Substitutions in a minibinder against a DUF4180 protein

The target was the DUF4180 domain-containing protein from Sphingobacterium thalpophilum.

Target sequence: MKIDILKLNDEHIAEVSGDGILLKDLEDGLQIMADCGGVQAYKAILYQENISPDFFELKTRLAGDILQKYTLYDFDIAIVGDFERYNSKSLNDFIFESNKRKKINFVATRDEAIRKLTRS

Starting binder sequence: MSEAVKIAKRLYKAQKEFEKAAIELLEILKEEEKKGGELSKEDAKSLIKQVKDVHINFDLFVVRLIKALIEASGDEEEIEELEEILEEYEKQ

A model of the two together, with the target as the first chain:
Amino acid sequence: MKIDILKLNDEHIAEVSGDGILLKDLEDGLQIMADCGGVQAYKAILYQENISPDFFELKTRLAGDILQKYTLYDFDIAIVGDFERYNSKSLNDFIFESNKRKKINFVATRDEAIRKLTRS
Amino acid sequence: MSEAVKIAKRLYKAQKEFEKAAIELLEILKEEEKKGGELSKEDAKSLIKQVKDVHINFDLFVVRLIKALIEASGDEEEIEELEEILEEYEKQ
């Protein structure tokens, strides 16, 4: 796991990347948050290719469990990926509702992720 | 290893008590940051960060401890107890 720090407008944003799946369960979600916090970042950019497909299966509750913890710790993320390819109404509704809040954002580009995480 | 289960349960309960206190403390510190009470805004921000860091790392420690004890145990009843604690913890 590699963490690159972006400092914009007094915001510390951690860009998290690496080979393969970095987020497959709640422990990984906590570890990412702890590592980002260790470098003064409570906002993070994640990439869809580093996230287990189980996250995008709502019946697994993985996304919900992680969102609950990230809300508890005031940790905001933006996930960069291609989410239009999913033809699931329930997932699309979840993404729409998540994007109305600041906690988990689903975006198409890194620039959009930065804009979402730096907005007040 | 049955003593390990008892210690894991104590640490789980301690983390939940810490979490409750940490949430209440963060509410107070965030109000101090807004209005600038007896703590400066800078001091309030620093304490908020410290409380969040300890809280996050305590949470992570408990999860990892229980998983490690499950992997180290050779006792099926102990494993079942530890797995129940982990499941309850992850649901909370």
């Amino acid at each position: 796991m590699k963490i690159d720090i972006l400092k914009l407008n007094d915001e510390h944003i951690a860009e998290v990347s690496g080979d393969g799946i970095l987020l497959k369960d709640l422990e990984d979600g906590l570890q990412i948050m702890a590592d980002c916090g260790g470098v003064q970042a409570y906002k993070a950019i994640l990439y869809q290719e580093n996230i287990s497909p189980d996250f995008f299966e709502l019946k697994t509750r993985l996304a919900g469990d992680i969102l609950q913890k990230y809300t508890l710790y005031d940790f905001d993320i933006a996930i960069v990926g291609d989410f239009e390819r999913y033809n699931s109404k329930s997932l699309n509704d979840f993404i729409f509702e998540s994007n109305k809040r600041k906690k988990i954002n689903f975006v198409a580009t890194r620039d959009e992720a930065i804009r979402k995480l730096t907005r007040s | 290893m049955s003593e390990a289960v008892k210690i894991a349960k104590r640490l789980y309960k301690a983390q939940k008590e810490f979490e409750k206190a940490a949430i209440e403390l963060l509410e107070i510190l965030k109000e101090e940051e807004k209005k600038g009470g007896e703590l400066s805004k800078e001091d309030a921000k620093s304490l908020i960060k410290q409380v969040k860091d300890v809280h996050i790392n305590f949470d992570l420690f408990v999860v990892r401890l229980i998983k490690a004890l499950i992997e180290a145990s050779g006792d099926e009843e102990e494993i079942e107890e530890l797995e129940e604690i982990l499941e309850e913890y992850e649901k909370q």

Every structure and every effect on binding described here was predicted by computation, not measured.

Trial 1 made the binder substitutions Glu19Phe, Lys49Asn and Asp53Gly, and predicted binding was essentially unchanged. Phe19 rested against target Leu72, which the glutamate had only grazed. Asn49 kept the contact with target Tyr42 but lost target Gln40, and Gly53 gave up a hydrogen bond to that tyrosine. The new hydrophobic contact may have offset the losses. The starting design remained the parent, the basis for the next trial.

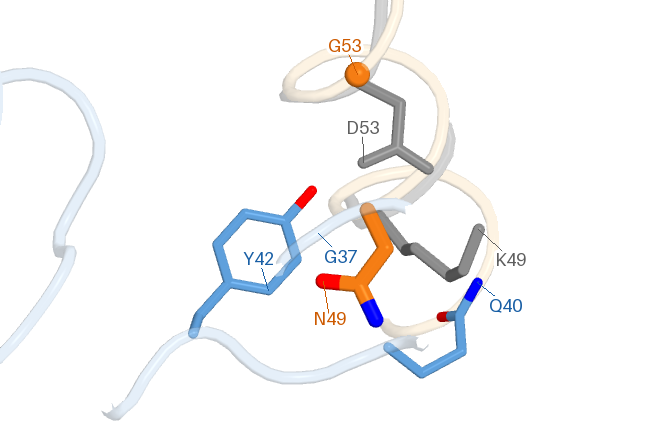
Lys49Asn and Asp53Gly with target Gly37, Gln40 and Tyr42, showing old side chains in gray, new ones in orange and target residues in blue. These views use one predicted model apiece and draw its polar contacts as dashes; only those that persist from model to model count as bonds in the text.

Trial 2 combined Ile23Pro, Asp53Val and Leu60Tyr, and was predicted to impair binding severely. In the parent, Ile23 touched target Leu72, Asp53 hydrogen-bonded to target Tyr42, and Leu60 lay against target Leu30 and Gln31. The variant could not be placed reliably. Proline may have disrupted the binder's first helix, or tyrosine crowded the interface.

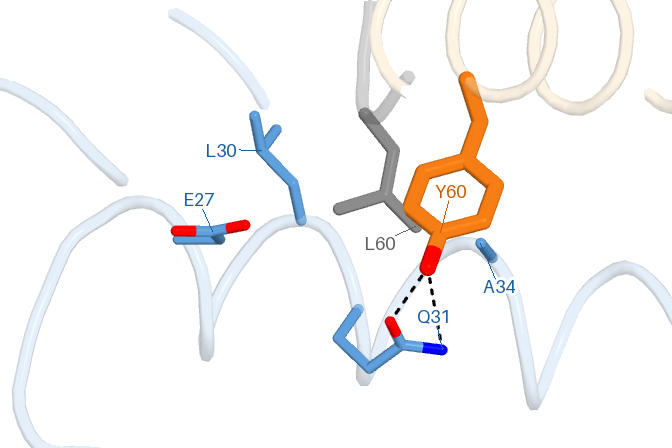
Leu60Tyr with target Glu27, Leu30, Gln31 and Ala34.

With Ile56Met, Asp59Gln and Val63Tyr in trial 3, the modelled interface deteriorated sharply. All three sat along the binder's second helix, where Ile56 had covered target Met33, Ala34 and Tyr73, Asp59 had formed a salt bridge with target Lys69, and Val63 had touched target Glu27. No dependable complex emerged, perhaps because three longer side chains and a lost charge spoiled a close fit.

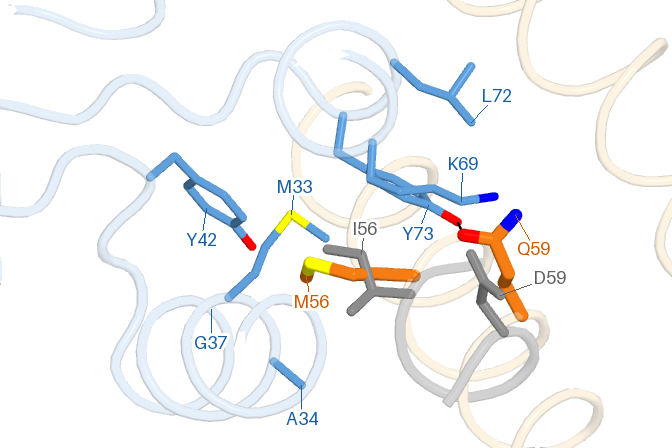
Ile56Met and Asp59Gln with target Met33, Ala34, Lys69 and Tyr73.

Trial 4 introduced Glu19Val, Arg64Tyr and Lys67Arg, which were predicted to impair binding greatly. The parent's Arg64 and Lys67 both paired with target Glu27, and Lys67 also with target Asp25. Removing a positive charge beside this acidic patch was a plausible cause, but the variant's position was too uncertain to show new contacts.

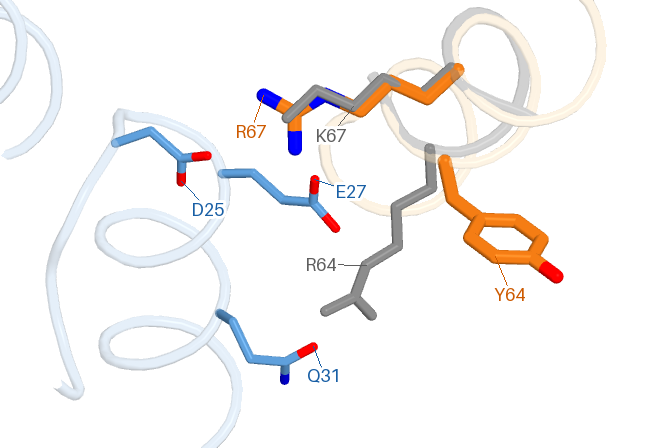
Lys67Arg and Arg64Tyr, overlaid on the parent's pose, with target Asp25, Glu27 and Gln31.

Trial 5 made Lys52Arg, Glu71Lys and Lys91Ser, and the modelled interface improved greatly. On the second helix, Lys52 had leaned on target Tyr42 and hydrogen-bonded to the backbone of target Tyr73. Arg52 stayed against target Tyr42 and formed a salt bridge with target Asp74, a setting that suits arginine's flat, charged end. Binder Lys71 made no lasting contact and Ser91 only brushed target Arg61 and Asp65, so Arg52 was the likeliest contributor, though it was not tested alone. This variant became the parent.

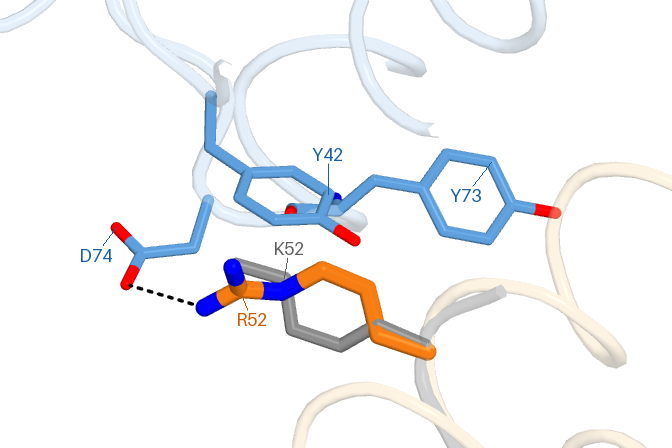
Lys52Arg with target Tyr42, Tyr73 and Asp74.

Leu60Met, Glu90Ile and Gln92Ser, in trial 6, were predicted to impair binding. Met60 added target Ala34 to the leucine's contacts, Ile90 on the third helix still met target Leu26, and Ser92 kept the backbone hydrogen bond to target Gln68. These contacts did not explain the decline.

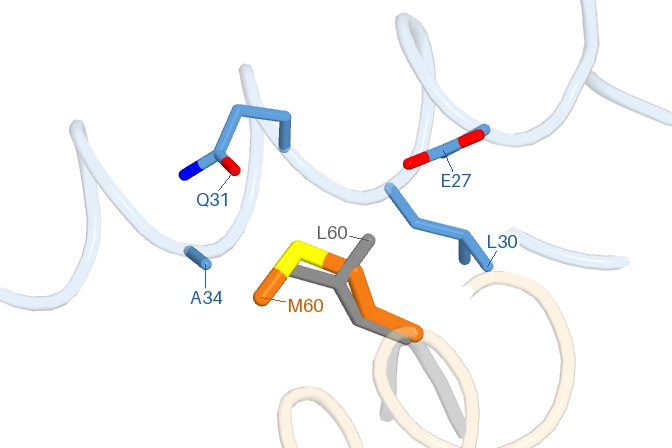
Leu60Met with target Glu27, Leu30, Gln31 and Ala34.

Trial 7 brought Gln15Arg, Asp59Met and Arg64Asn, and the modelled interface deteriorated severely, leaving no trustworthy placement. Gln15 had only skimmed target Tyr73, but Asp59 and Arg64 had formed salt bridges with target Lys69 and Glu27, respectively. Their neutral replacements could form neither, which may have accounted for the result.

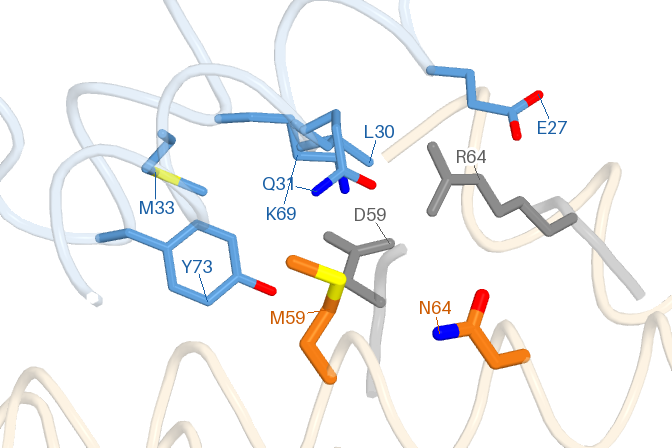
Asp59Met and Arg64Asn with target Glu27, Leu30, Gln31, Lys69 and Tyr73.

After His55Gly, Ile56Trp and Gln92Thr in trial 8, the modelled interface deteriorated. Gly55 exchanged the histidine's packing against target Leu72 and Tyr73 for a backbone hydrogen bond to the latter. Trp56 kept the isoleucine's partners and also reached target Gly37 and Tyr42, but binder Asp53 lost its hydrogen bond to that tyrosine, and Thr92 lost the one to target Gln68. The bulky ring and a helix-weakening glycine may have outweighed new contacts made by the binder's first helix.

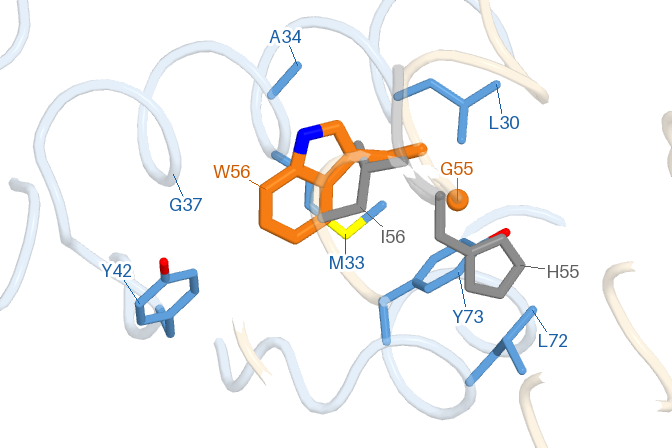
Ile56Trp and His55Gly with target Met33, Ala34, Gly37, Tyr42, Leu72 and Tyr73.

Trial 9, with Lys16Gln, Arg52Lys and Glu90Gln, was predicted to impair binding strongly. Gln16 removed a positive charge near target Lys69, which should have eased repulsion, and Gln90 still touched target Leu26. Lys52 remained on target Tyr42 but lacked the salt bridge to target Asp74. This again suggested a preference for arginine, although the other substitutions could have contributed.

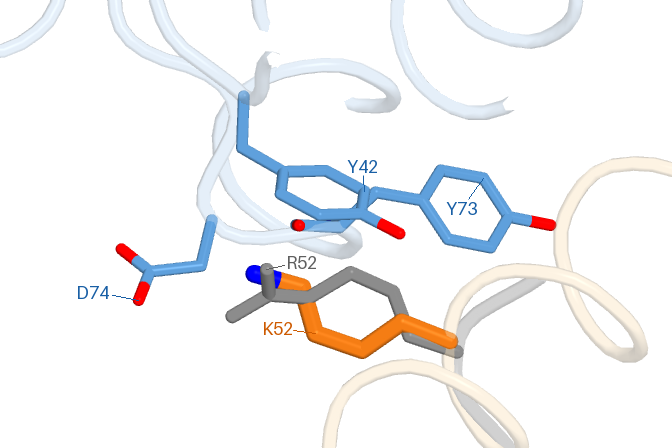
Arg52Lys with target Tyr42, Tyr73 and Asp74.

Trial 10 paired Arg52Tyr with His55Phe, and the modelled interface deteriorated. Phe55 lay against target Leu72 and Tyr73 as the histidine had. Tyr52 contacted target Tyr73 in place of target Tyr42 and Asp74. Losing the arginine's salt bridge was a likely cost, apparently not repaid by a new one between binder Glu87 and target Arg61.

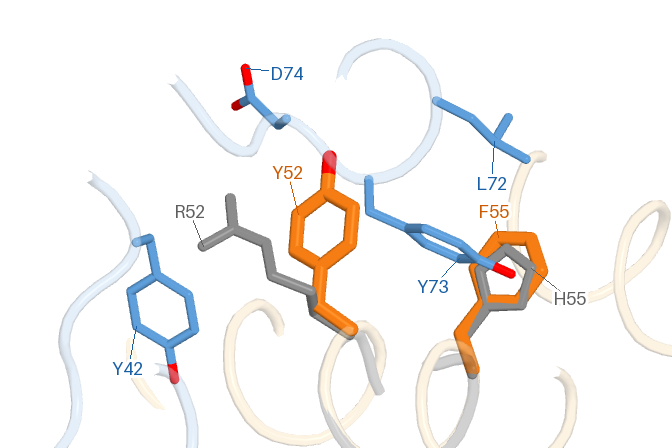
Arg52Tyr and His55Phe with target Tyr42, Leu72, Tyr73 and Asp74.

In trial 11, Glu19Gln and Asp59Asn were predicted to impair binding greatly. Gln19 settled against target Leu72. Asn59 still touched target Leu30 and hydrogen-bonded to target Tyr73, but it no longer packed against that ring, and the salt bridge to target Lys69 became a hydrogen bond. Because asparagine is close to aspartate in shape, the result pointed to the charge at position 59, with the caveat that position 19 lost its charge too.

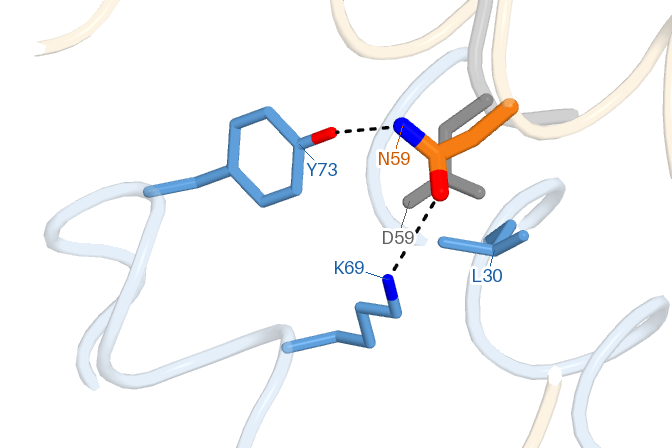
Asp59Asn with target Leu30, Lys69 and Tyr73.

Trial 12 reversed two charges through Asp53Lys and Glu90Lys, and the modelled interface deteriorated sharply. Lys53 lost the hydrogen bond to target Tyr42 and found no stable partner. Lys90 stayed on target Leu26, while nearby binder Gln92 lost its backbone hydrogen bond to target Gln68. Either reversal could have been responsible.

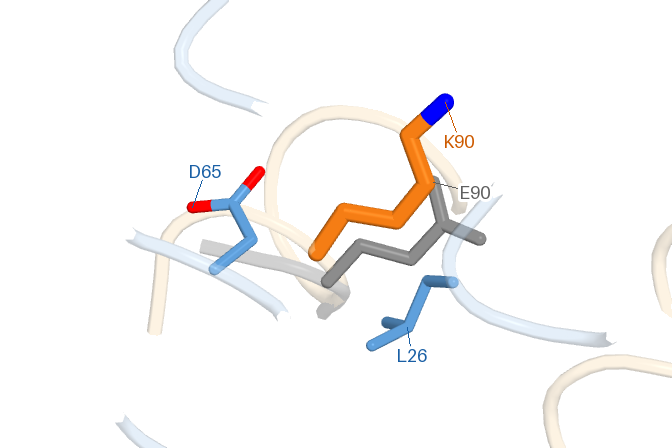
Glu90Lys with target Leu26 and Asp65.

Val5Ala and Arg64Lys, in trial 13, were predicted to improve binding. Position 5 had no lasting contact before or after. Lys64 kept the arginine's packing against target Glu27 and its hydrogen bond to target Gln31, though not the salt bridge, and binder Lys49 gained a contact with target Tyr42. The contacts offered no clear reason for the gain. Both substitutions were carried into the new parent.

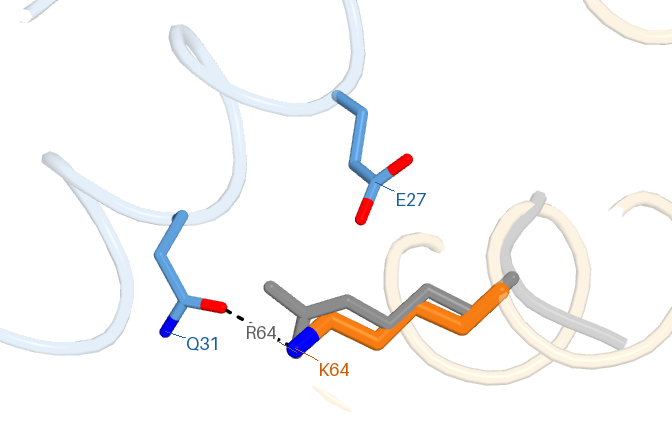
Arg64Lys with target Glu27 and Gln31.

Trial 14 made Lys30Arg, Asp59Glu and Leu60Met, and the modelled interface deteriorated so far that no reliable complex remained. Lys30 had only grazed target Asp74, whereas Asp59 and Leu60 both sat on target Leu30. Glutamate kept the charge but may have been too long to fit beside target Lys69 and Tyr73. Met60, also present in trial 6, could have shared the blame.

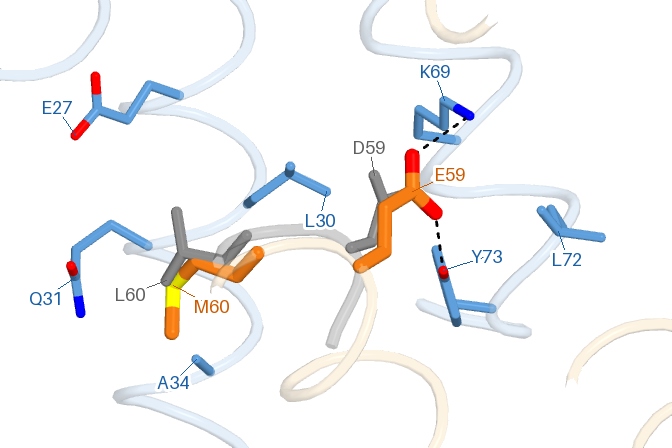
Asp59Glu and Leu60Met with target Leu30, Gln31, Ala34, Lys69 and Tyr73.

Trial 15 introduced Ile23Tyr, Lys49Tyr and Glu90Asp, and was predicted to impair binding severely. Tyr23 gained packing and a hydrogen bond at target Leu72, Tyr49 replaced a hydrogen bond to target Gln40 with packing, and Asp90 stayed on target Leu26. However, binder Arg52 lost its salt bridge to target Asp74, Asp53 its hydrogen bond to target Tyr42, and His55 its contact with target Leu72. The two large rings may have displaced their neighbours.

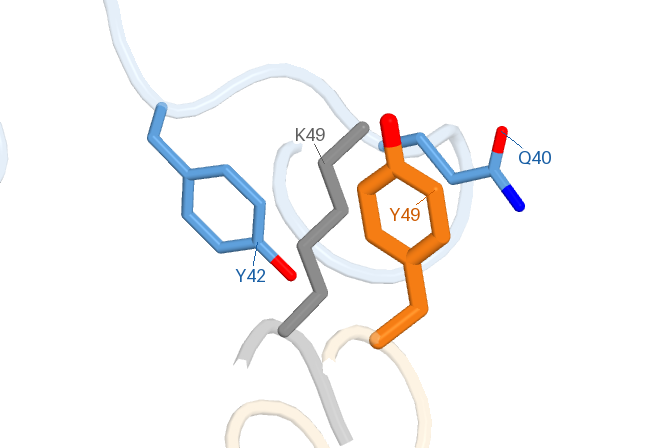
Lys49Tyr with target Gln40 and Tyr42.

With Ile23Phe, Asp53Glu and Leu60Gln in trial 16, the modelled interface deteriorated greatly, and the binder's placement was uncertain. Glutamine put a polar group where leucine had met the hydrophobic target Leu30, a probable cost. A longer acid beside target Tyr42, or a ring near target Leu72, may also have fitted poorly.

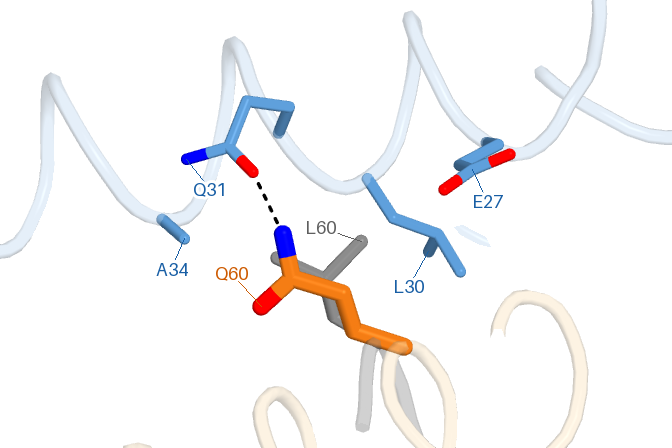
Leu60Gln with target Glu27, Leu30, Gln31 and Ala34.

Trial 17 combined Ile23Gln, Asp53Asn and His55Asn, and the modelled interface improved. Gln23 hydrogen-bonded to the backbone of target Leu72, a residue the isoleucine had scarcely reached. Asn53 kept the hydrogen bond to target Tyr42 and added one to the backbone of target Gly37. The smaller Asn55 retained target Tyr73 but left target Leu72, which binder Glu19 now covered, while binder Gln15 gained a hydrogen bond to target Tyr73. Side-chain amides can donate hydrogen bonds to backbone carbonyls, as isoleucine and charged aspartate cannot, which may explain the joint gain. All three substitutions were kept.

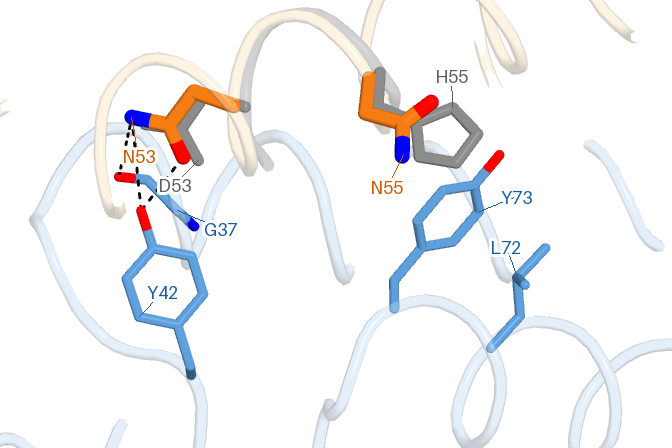
Asp53Asn and His55Asn with target Gly37, Tyr42, Leu72 and Tyr73.

The trial 17 variant was the best design overall and was predicted to bind far better than the start. It carried Val5Ala, Ile23Gln, Lys52Arg, Asp53Asn, His55Asn, Arg64Lys, Glu71Lys and Lys91Ser.

Final binder sequence: MSEAAKIAKRLYKAQKEFEKAAQELLEILKEEEKKGGELSKEDAKSLIKQVRNVNINFDLFVVKLIKALIKASGDEEEIEELEEILEEYESQ

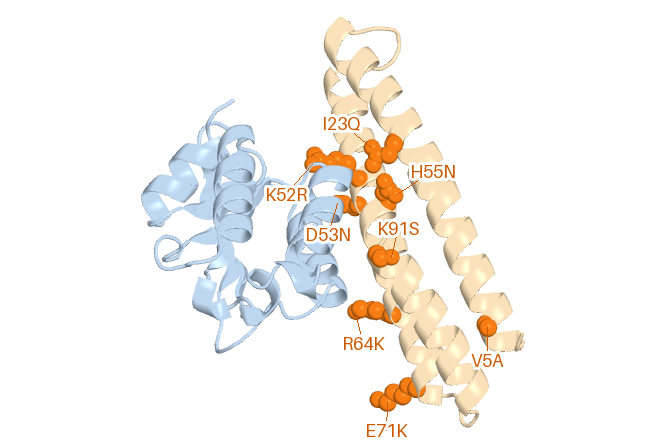
The whole final complex, with the target in pale blue, the binder in pale orange and side chains that differ from the start as orange spheres.

The predictions favored an interface carried by the binder's second helix, though each preference was inferred from grouped substitutions. Its core was a short acid, Asp59, against target Lys69 and Tyr73, flanked by medium-sized hydrophobic residues: Ile56 on target Met33 and Ala34, and Leu60 on target Leu30. At one end, arginine was favored at position 52, spanning target Tyr42 and Asp74. At the other, a compact Val63 and lysines at 64 and 67 faced the acidic patch of target Asp25 and Glu27. Amides at binder positions 23, 53 and 55 were favored as a set, the first two reaching the target's backbone.

The predictions disfavored every variant that changed the charge or length of binder Asp59 or replaced Ile56, Leu60 or Arg52. The same held for Glu90, although its contact with target Leu26 did not reveal why. They also argued against proline in the first helix and against new aromatic rings along the second helix or at position 23. Where such rings added contacts but established salt bridges or hydrogen bonds were lost, predicted binding fell.